Editing a minibinder against a Haloquadratum walsbyi protein

A proline in a helix near the target's C-terminus is the landmark of this site, with acidic strands, loops and hydrophobic patches around it. The target is an archaeal flagellin N-terminal-like domain protein from Haloquadratum walsbyi, and the binder is a two-helix design of 69 residues. All structures and outcomes here are computed predictions, not measurements.

Target sequence: MSGTAVLTSMAGCATIRDFTSDVALEEVNVFNMVDRQIKGSIEVVAPAGDIVIERTFELEHEQDQNIADVFGVTGEYVVNVELINTEIAGTSQAIKTVSIDDTNEQRIGAVLNTTQASEPIVIRVGTTPKDFLEVGN

Starting binder: SYLLKMLKKDLKAQKKRLPIIRSRIRFLEKQPDESEEIEEALKKLRAIRRETKNTIRELIREIKEVMAQ

Predicted starting complex, target first:
Amino acid sequence: MSGTAVLTSMAGCATIRDFTSDVALEEVNVFNMVDRQIKGSIEVVAPAGDIVIERTFELEHEQDQNIADVFGVTGEYVVNVELINTEIAGTSQAIKTVSIDDTNEQRIGAVLNTTQASEPIVIRVGTTPKDFLEVGN
Amino acid sequence: SYLLKMLKKDLKAQKKRLPIIRSRIRFLEKQPDESEEIEEALKKLRAIRRETKNTIRELIREIKEVMAQ
Repeated sequence: MSGTAVLTSMAGCATIRDFTSDVALEEVNVFNMVDRQIKGSIEVVAPAGDIVIERTFELEHEQDQNIADVFGVTGEYVVNVELINTEIAGTSQAIKTVSIDDTNEQRIGAVLNTTQASEPIVIRVGTTPKDFLEVGN
Repeated sequence: SYLLKMLKKDLKAQKKRLPIIRSRIRFLEKQPDESEEIEEALKKLRAIRRETKNTIRELIREIKEVMAQ
């Protein structure tokens, strides 16, 4: 009846995340290093201007949210993080343009932190947790 | 530490992805293949496999570095 060989491997054009989603770092990640619950939203705009992510988050201390299926192309992505009904050291929003040169390896991380560094919401590109969680040290 | 916990979590996840990727590549390579769609899928999967291997190597290096502190 159906040509089902088409099903399996054409769907394999799908990202690795279809097989092991929500286990670890994905394409866009939010980390709460603040010692309380933080609620907020994250919006990501792709190089062509499309909003590819619009999500809310509610994260306890040392919790993270990981979002797959974001990068369709290389280029500059605009990341907007807004906190809901709260501030971290007087800051409730951060917006940053980041460059994604390798959609398979690179990841965006938004880190909510109260360190003595001047940047309570850090948005950056990396590949492993160290690139995000060792900020300022 | 939270950093070490996350490094180990990500390493475990990446290692789980490799057999799945290899299996999908192997399946596509066995198709009677003239299709542009199959060739493009293979190209993407091979790139993902390469980057997954690179990520695993980097995670192992970072774990060793953190544990040496």

In the starting model, Leu3, Met6, Leu7 and Asp10 on the binder's first helix gather around that proline, target Pro129. The second helix runs past target Asn104, Thr128 and Lys130. Each step edits the parent sequence, meaning the best design so far.

1. Is the design predicted to be a worse binder than the parent sequence after Leu3Arg and Glu37Pro? Yes, and both edits are dropped. Binder Leu3 lies against target Pro129, Lys130, Leu133 and Glu134, while binder Glu37 only grazes target Cys13. Arginine may suit the partly hydrophobic patch poorly, and proline may disturb the second helix. The variant cannot be placed reliably on the target, and neither edit is tested alone.

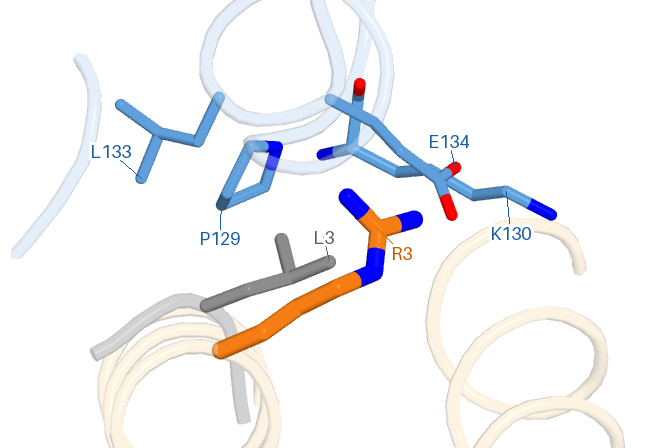
Leu3Arg overlaid on the parent's pose near target Pro129, Lys130, Leu133 and Glu134, with the old side chain gray, the new one orange and target residues blue. The close-ups each come from a single predicted structure, whose polar contacts are dashed; the text counts only contacts that most of the models share.

2. How does predicted affinity change with Glu65Leu? It falls, so the parent sequence stays. Binder Glu65, near the end of the second helix, forms a salt bridge with target Lys130. Leucine has no charge to offer that lysine, which is a likely reason, although the variant's own contacts are uncertain.

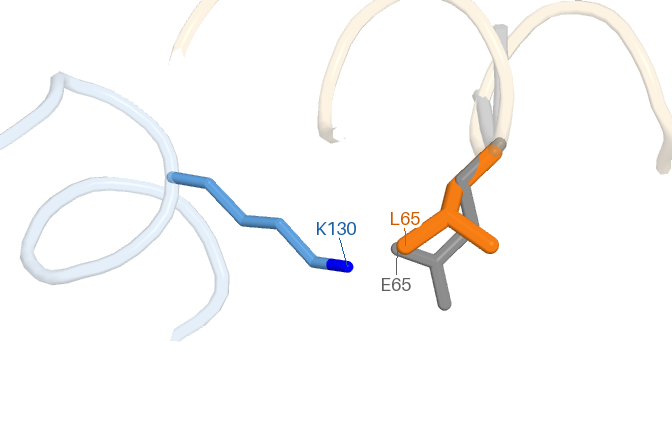
Glu65Leu overlaid on the parent's pose beside target Lys130.

3. For predicted binding, is Ile21Phe an upgrade or a downgrade? A downgrade, and it is set aside. Binder Ile21, in the first helix, just brushes target Ile16. A rigid aromatic ring might be hard to fit here, but so faint a contact does not explain the result, and the variant has no dependable pose.

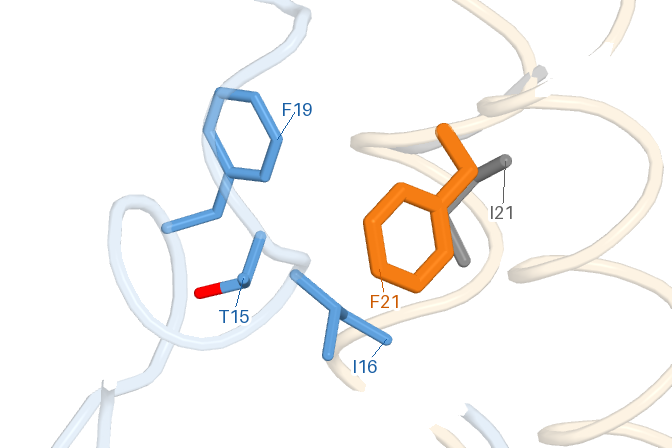
Ile21Phe superimposed on the parent's pose near target Thr15, Ile16 and Phe19.

4. Would the Met6Lys variant be expected to bind better or worse than the parent sequence? Worse, so methionine remains. Binder Met6 nestles against target Pro129 and Leu133. Where lysine would settle is unclear, but burying its charge against these nonpolar side chains would probably be costly.

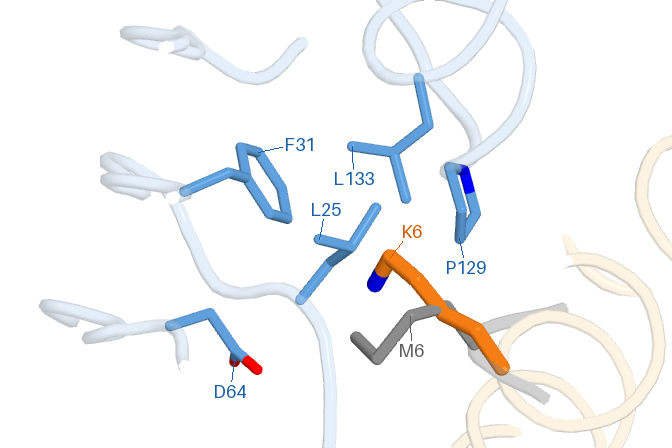
Met6Lys overlaid on the parent's pose among target Leu25, Phe31, Asp64, Pro129 and Leu133.

5. Is the design modelled as a worse binder after Asp10Glu and Arg24Asn? Yes, and neither edit is kept. Binder Asp10 forms a salt bridge with target Arg107 and touches Ala24, Leu25 and Pro129; binder Arg24 rests on target Phe19. Glutamate retains the charge but may be too long, while asparagine may be too short. With paired edits and no trustworthy placement, the cause stays open.

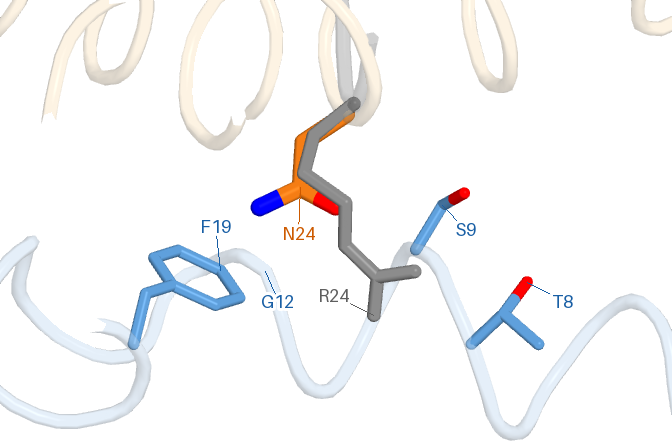
Arg24Asn overlaid on the parent's pose near target Thr8, Ser9, Gly12 and Phe19.

6. What happens to predicted affinity with Ala41Tyr? It falls, and alanine stays. Binder Ala41, in the second helix, has no consistent target contact, and the variant's position is unresolved, so contacts give no explanation. One possibility is that there is too little room for a large ring.

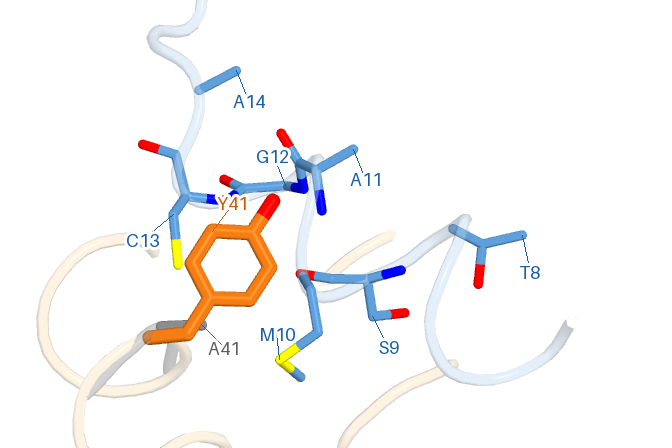
Ala41Tyr superimposed on the parent's pose beside the target stretch from Thr8 to Ala14.

7. Is Leu7Tyr with Leu28Ile a predicted upgrade or downgrade for binding? A downgrade, so both leucines remain. Binder Leu7 sits against target Pro129, while binder Leu28, at the other end of the first helix, skims target Ser9 and Met10. Tyrosine could crowd the proline, and beta-branched isoleucine favors a helix less than leucine does. The variant yields no firm pose, and either edit could be responsible.

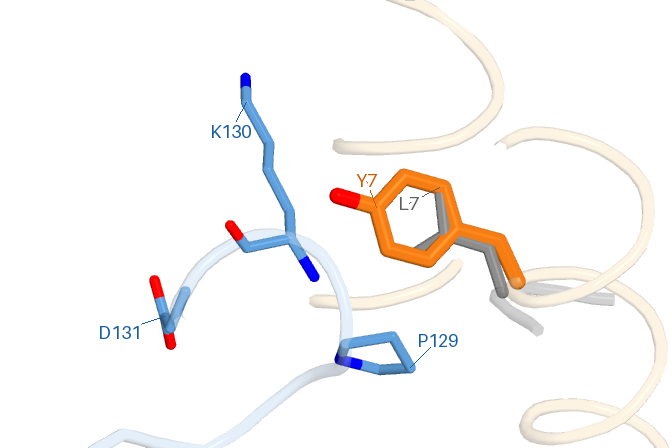
Leu7Tyr overlaid on the parent's pose near target Pro129, Lys130 and Asp131.

8. Would Arg24Asn alone make predicted binding better or worse than that of the parent sequence? Worse, and it is discarded. Asparagine probably cannot cover target Phe19 as the long arginine side chain does, though its placement is uncertain. Since this edit is unfavorable by itself, step 5 cannot tell us whether Asp10Glu is harmful.

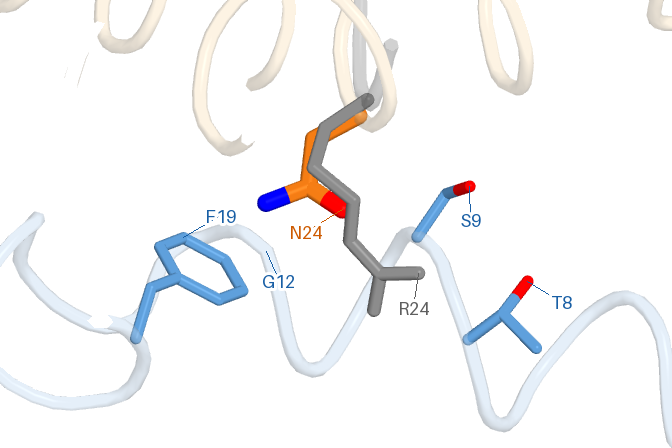
Arg24Asn superimposed on the parent's pose with target Thr8, Ser9, Gly12 and Phe19.

9. Is the design expected to be a worse binder after Lys16Ala and Glu58Leu? Yes, and the parent sequence is unchanged. Binder Lys16, in the first helix, has no lasting target partner, whereas binder Glu58, in the second, leans on target Thr128. Leucine may suit that polar neighbor less well, but the variant lacks a reliable pose and the two effects cannot be separated.

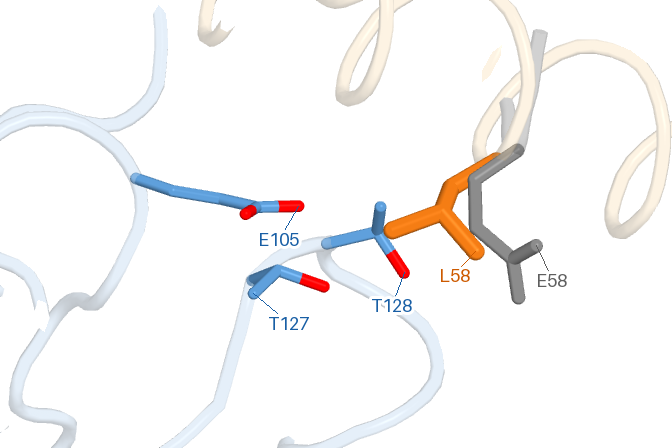
Glu58Leu overlaid on the parent's pose near target Glu105, Thr127 and Thr128.

10. How does predicted affinity respond to Ala13Lys? It rises sharply, and this variant becomes the parent sequence. Binder Ala13, midway along the first helix, touches target Val23. Lysine instead reaches target Glu27 to form a salt bridge, and nearby binder Arg17 gains contact with target Leu25. A long, positive side chain probably complements this acidic stretch in a way a methyl group cannot.

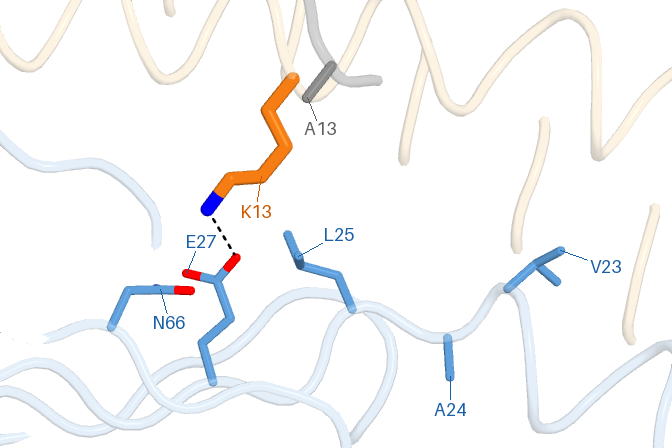
Ala13Lys with target Val23, Ala24, Leu25, Glu27 and Asn66.

11. For predicted binding, is Tyr2Phe with Arg24Lys an upgrade or a downgrade? An upgrade, and both edits are carried forward. Binder Phe2 keeps tyrosine's contacts with target Met33, Glu62 and Leu133 and adds Phe31 and Gln63. Binder Lys24, like the parent's arginine, hydrogen-bonds to the backbone of target Phe19 and lies against Phe19 and Val23. It also gains a salt bridge with target Asp22, while binder Lys44 loses touch with target Thr20. A better-seated ring, the new charge pair or both could account for the gain. Unlike asparagine, lysine preserves the long, positive character of position 24.

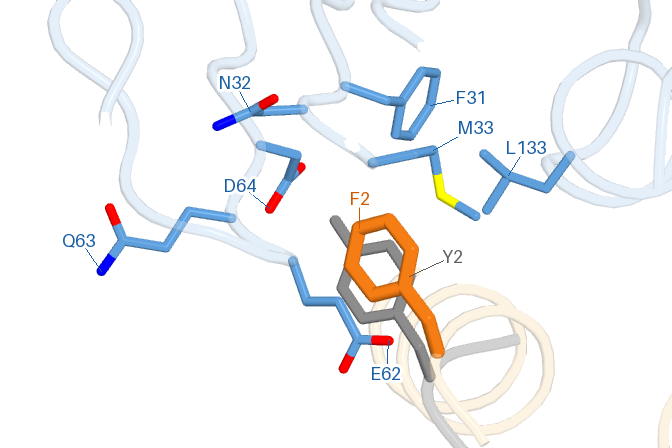
Tyr2Phe among target Phe31, Met33, Glu62, Gln63 and Leu133.

12. Would the binder's Glu62Trp variant be predicted to bind better or worse than the parent sequence? Far worse, so glutamate stays. Binder Glu62, in the second helix, hydrogen-bonds to target Thr128 and presses against Thr128 and Lys130. Tryptophan keeps the packing but loses the hydrogen bond. Binder Glu58 also leaves target Thr128, and binder Glu65 loses its salt bridge with target Lys130, suggesting that the bulky ring unsettles this whole polar patch.

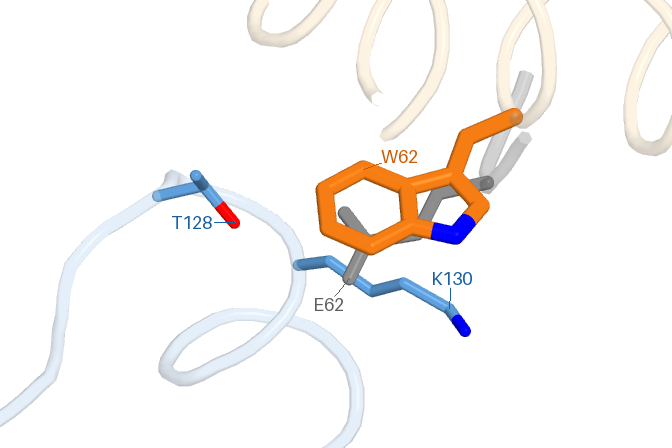
The binder's Glu62Trp edit beside target Thr128 and Lys130.

13. Is the design predicted to be a worse binder after Leu7Arg and Pro32Phe? Yes, by a wide margin, and both edits are dropped. Binder Leu7 gives target Pro129 a nonpolar partner, a role arginine probably fills poorly. Binder Pro32 makes no regular target contact, but may help shape the loop between the helices. No credible pose emerges, and the loss cannot be assigned to either edit.

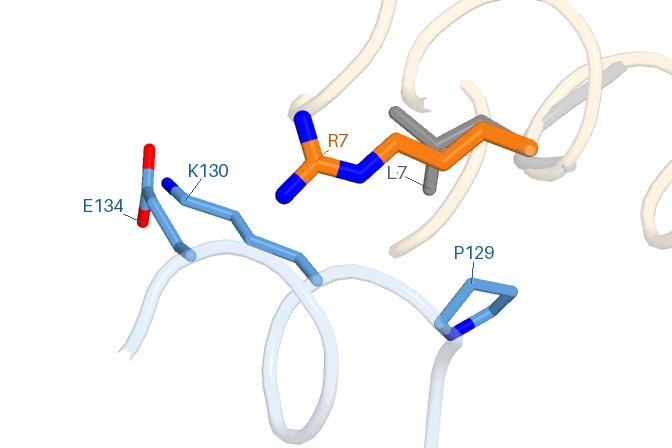
Leu7Arg overlaid on the parent's pose near target Pro129, Lys130 and Glu134.

14. What does Ala41Ser do to predicted affinity? It holds about steady, and the parent sequence is retained. At binder position 41, alanine and serine both make only glancing contact with target Ile16 and Thr20. Taken with the tyrosine result on an earlier parent, this suggests that a small side chain is tolerated and a hydroxyl adds little.

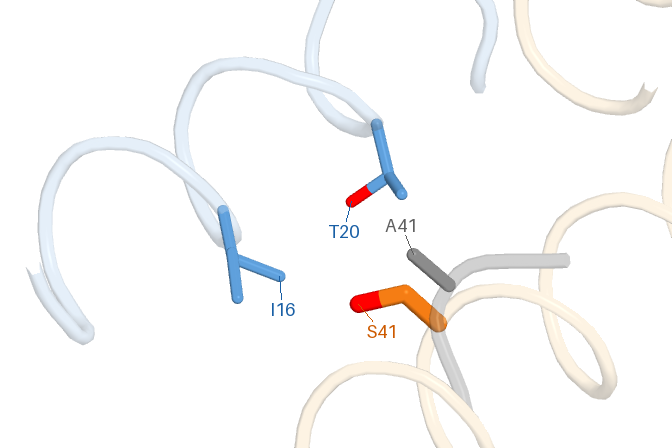
Ala41Ser near target Ile16 and Thr20.

15. Is Glu51Lys an upgrade or a downgrade for modelled binding? An upgrade, and it joins the parent sequence. Binder Glu51, in the second helix, holds a negative charge close to target Asp102 and Glu105. Lysine forms salt bridges with both and keeps the packing against target Asn104 and Glu105, so turning repulsion into attraction is the likely benefit. Farther away, binder Phe27 gains contact with target Gly3, and binder Ile38 with target Leu7.

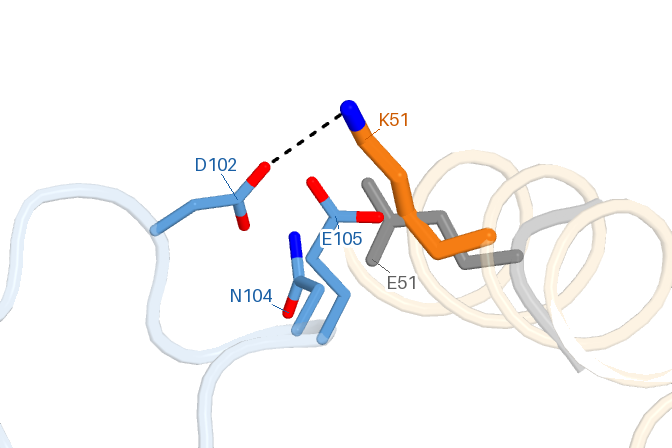
Glu51Lys with target Asp102, Asn104 and Glu105.

16. Would the Asp10Ser variant be expected to bind better or worse than the parent sequence? Far worse, and aspartate is kept. Serine still touches target Pro129 and removes a like-charge encounter with target Glu26, but gives up the salt bridge with target Arg107. Binder Lys51 also loses its bridge to target Asp102, and the new contacts of binder Phe27 and Ile38 vanish. Binder Arg17 and Lys51 pick up target Val23 and Leu25, respectively, apparently too little to compensate. The bridge to Arg107 may therefore help align the whole binder.

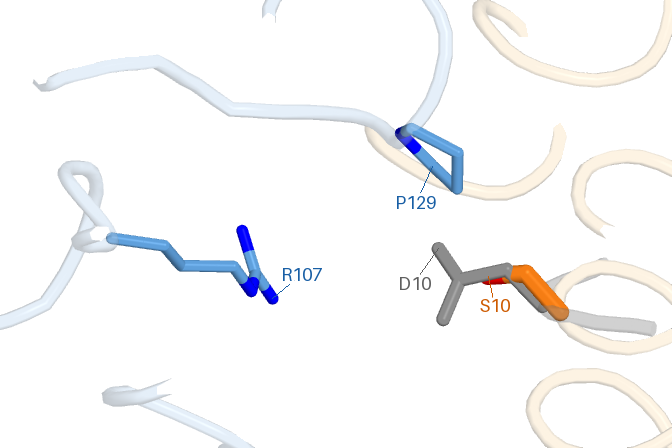
Asp10Ser beside target Arg107 and Pro129.

The best design overall comes from step 15. It carries Tyr2Phe, Ala13Lys, Arg24Lys and Glu51Lys, and is predicted to bind far better than the starting design.

Final binder: SFLLKMLKKDLKKQKKRLPIIRSKIRFLEKQPDESEEIEEALKKLRAIRRKTKNTIRELIREIKEVMAQ

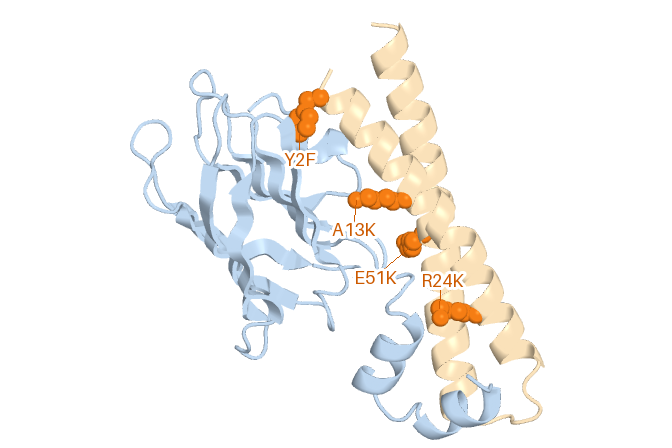
The whole final complex, with the target pale blue, the binder pale orange and side chains that differ from the start shown as orange spheres.

The predictions favor a hydrophobic cluster at the start of the binder's first helix. Phe2, Leu3, Met6 and Leu7 together cover target Phe31, Met33, Pro129 and Leu133. Variants with a positive charge at binder position 3, 6 or 7 fare worse, although only position 6 is tested alone.

Beyond that cluster, the predictions favor charges matched to each local patch. Lysine suits binder position 13, facing target Glu27 when introduced and Glu26 in the final model, and position 51, facing target Asp102 and Glu105. Position 24 appears to need a long, positive side chain that can lie on target Phe19 near Asp22. Acidic residues are favored elsewhere: binder Asp10 for target Arg107, binder Glu62 for target Thr128, and binder Glu65 for target Lys130. The models argue against neutralizing those acids, placing asparagine at binder position 24, or adding large aromatic rings at positions 21, 41 and 62.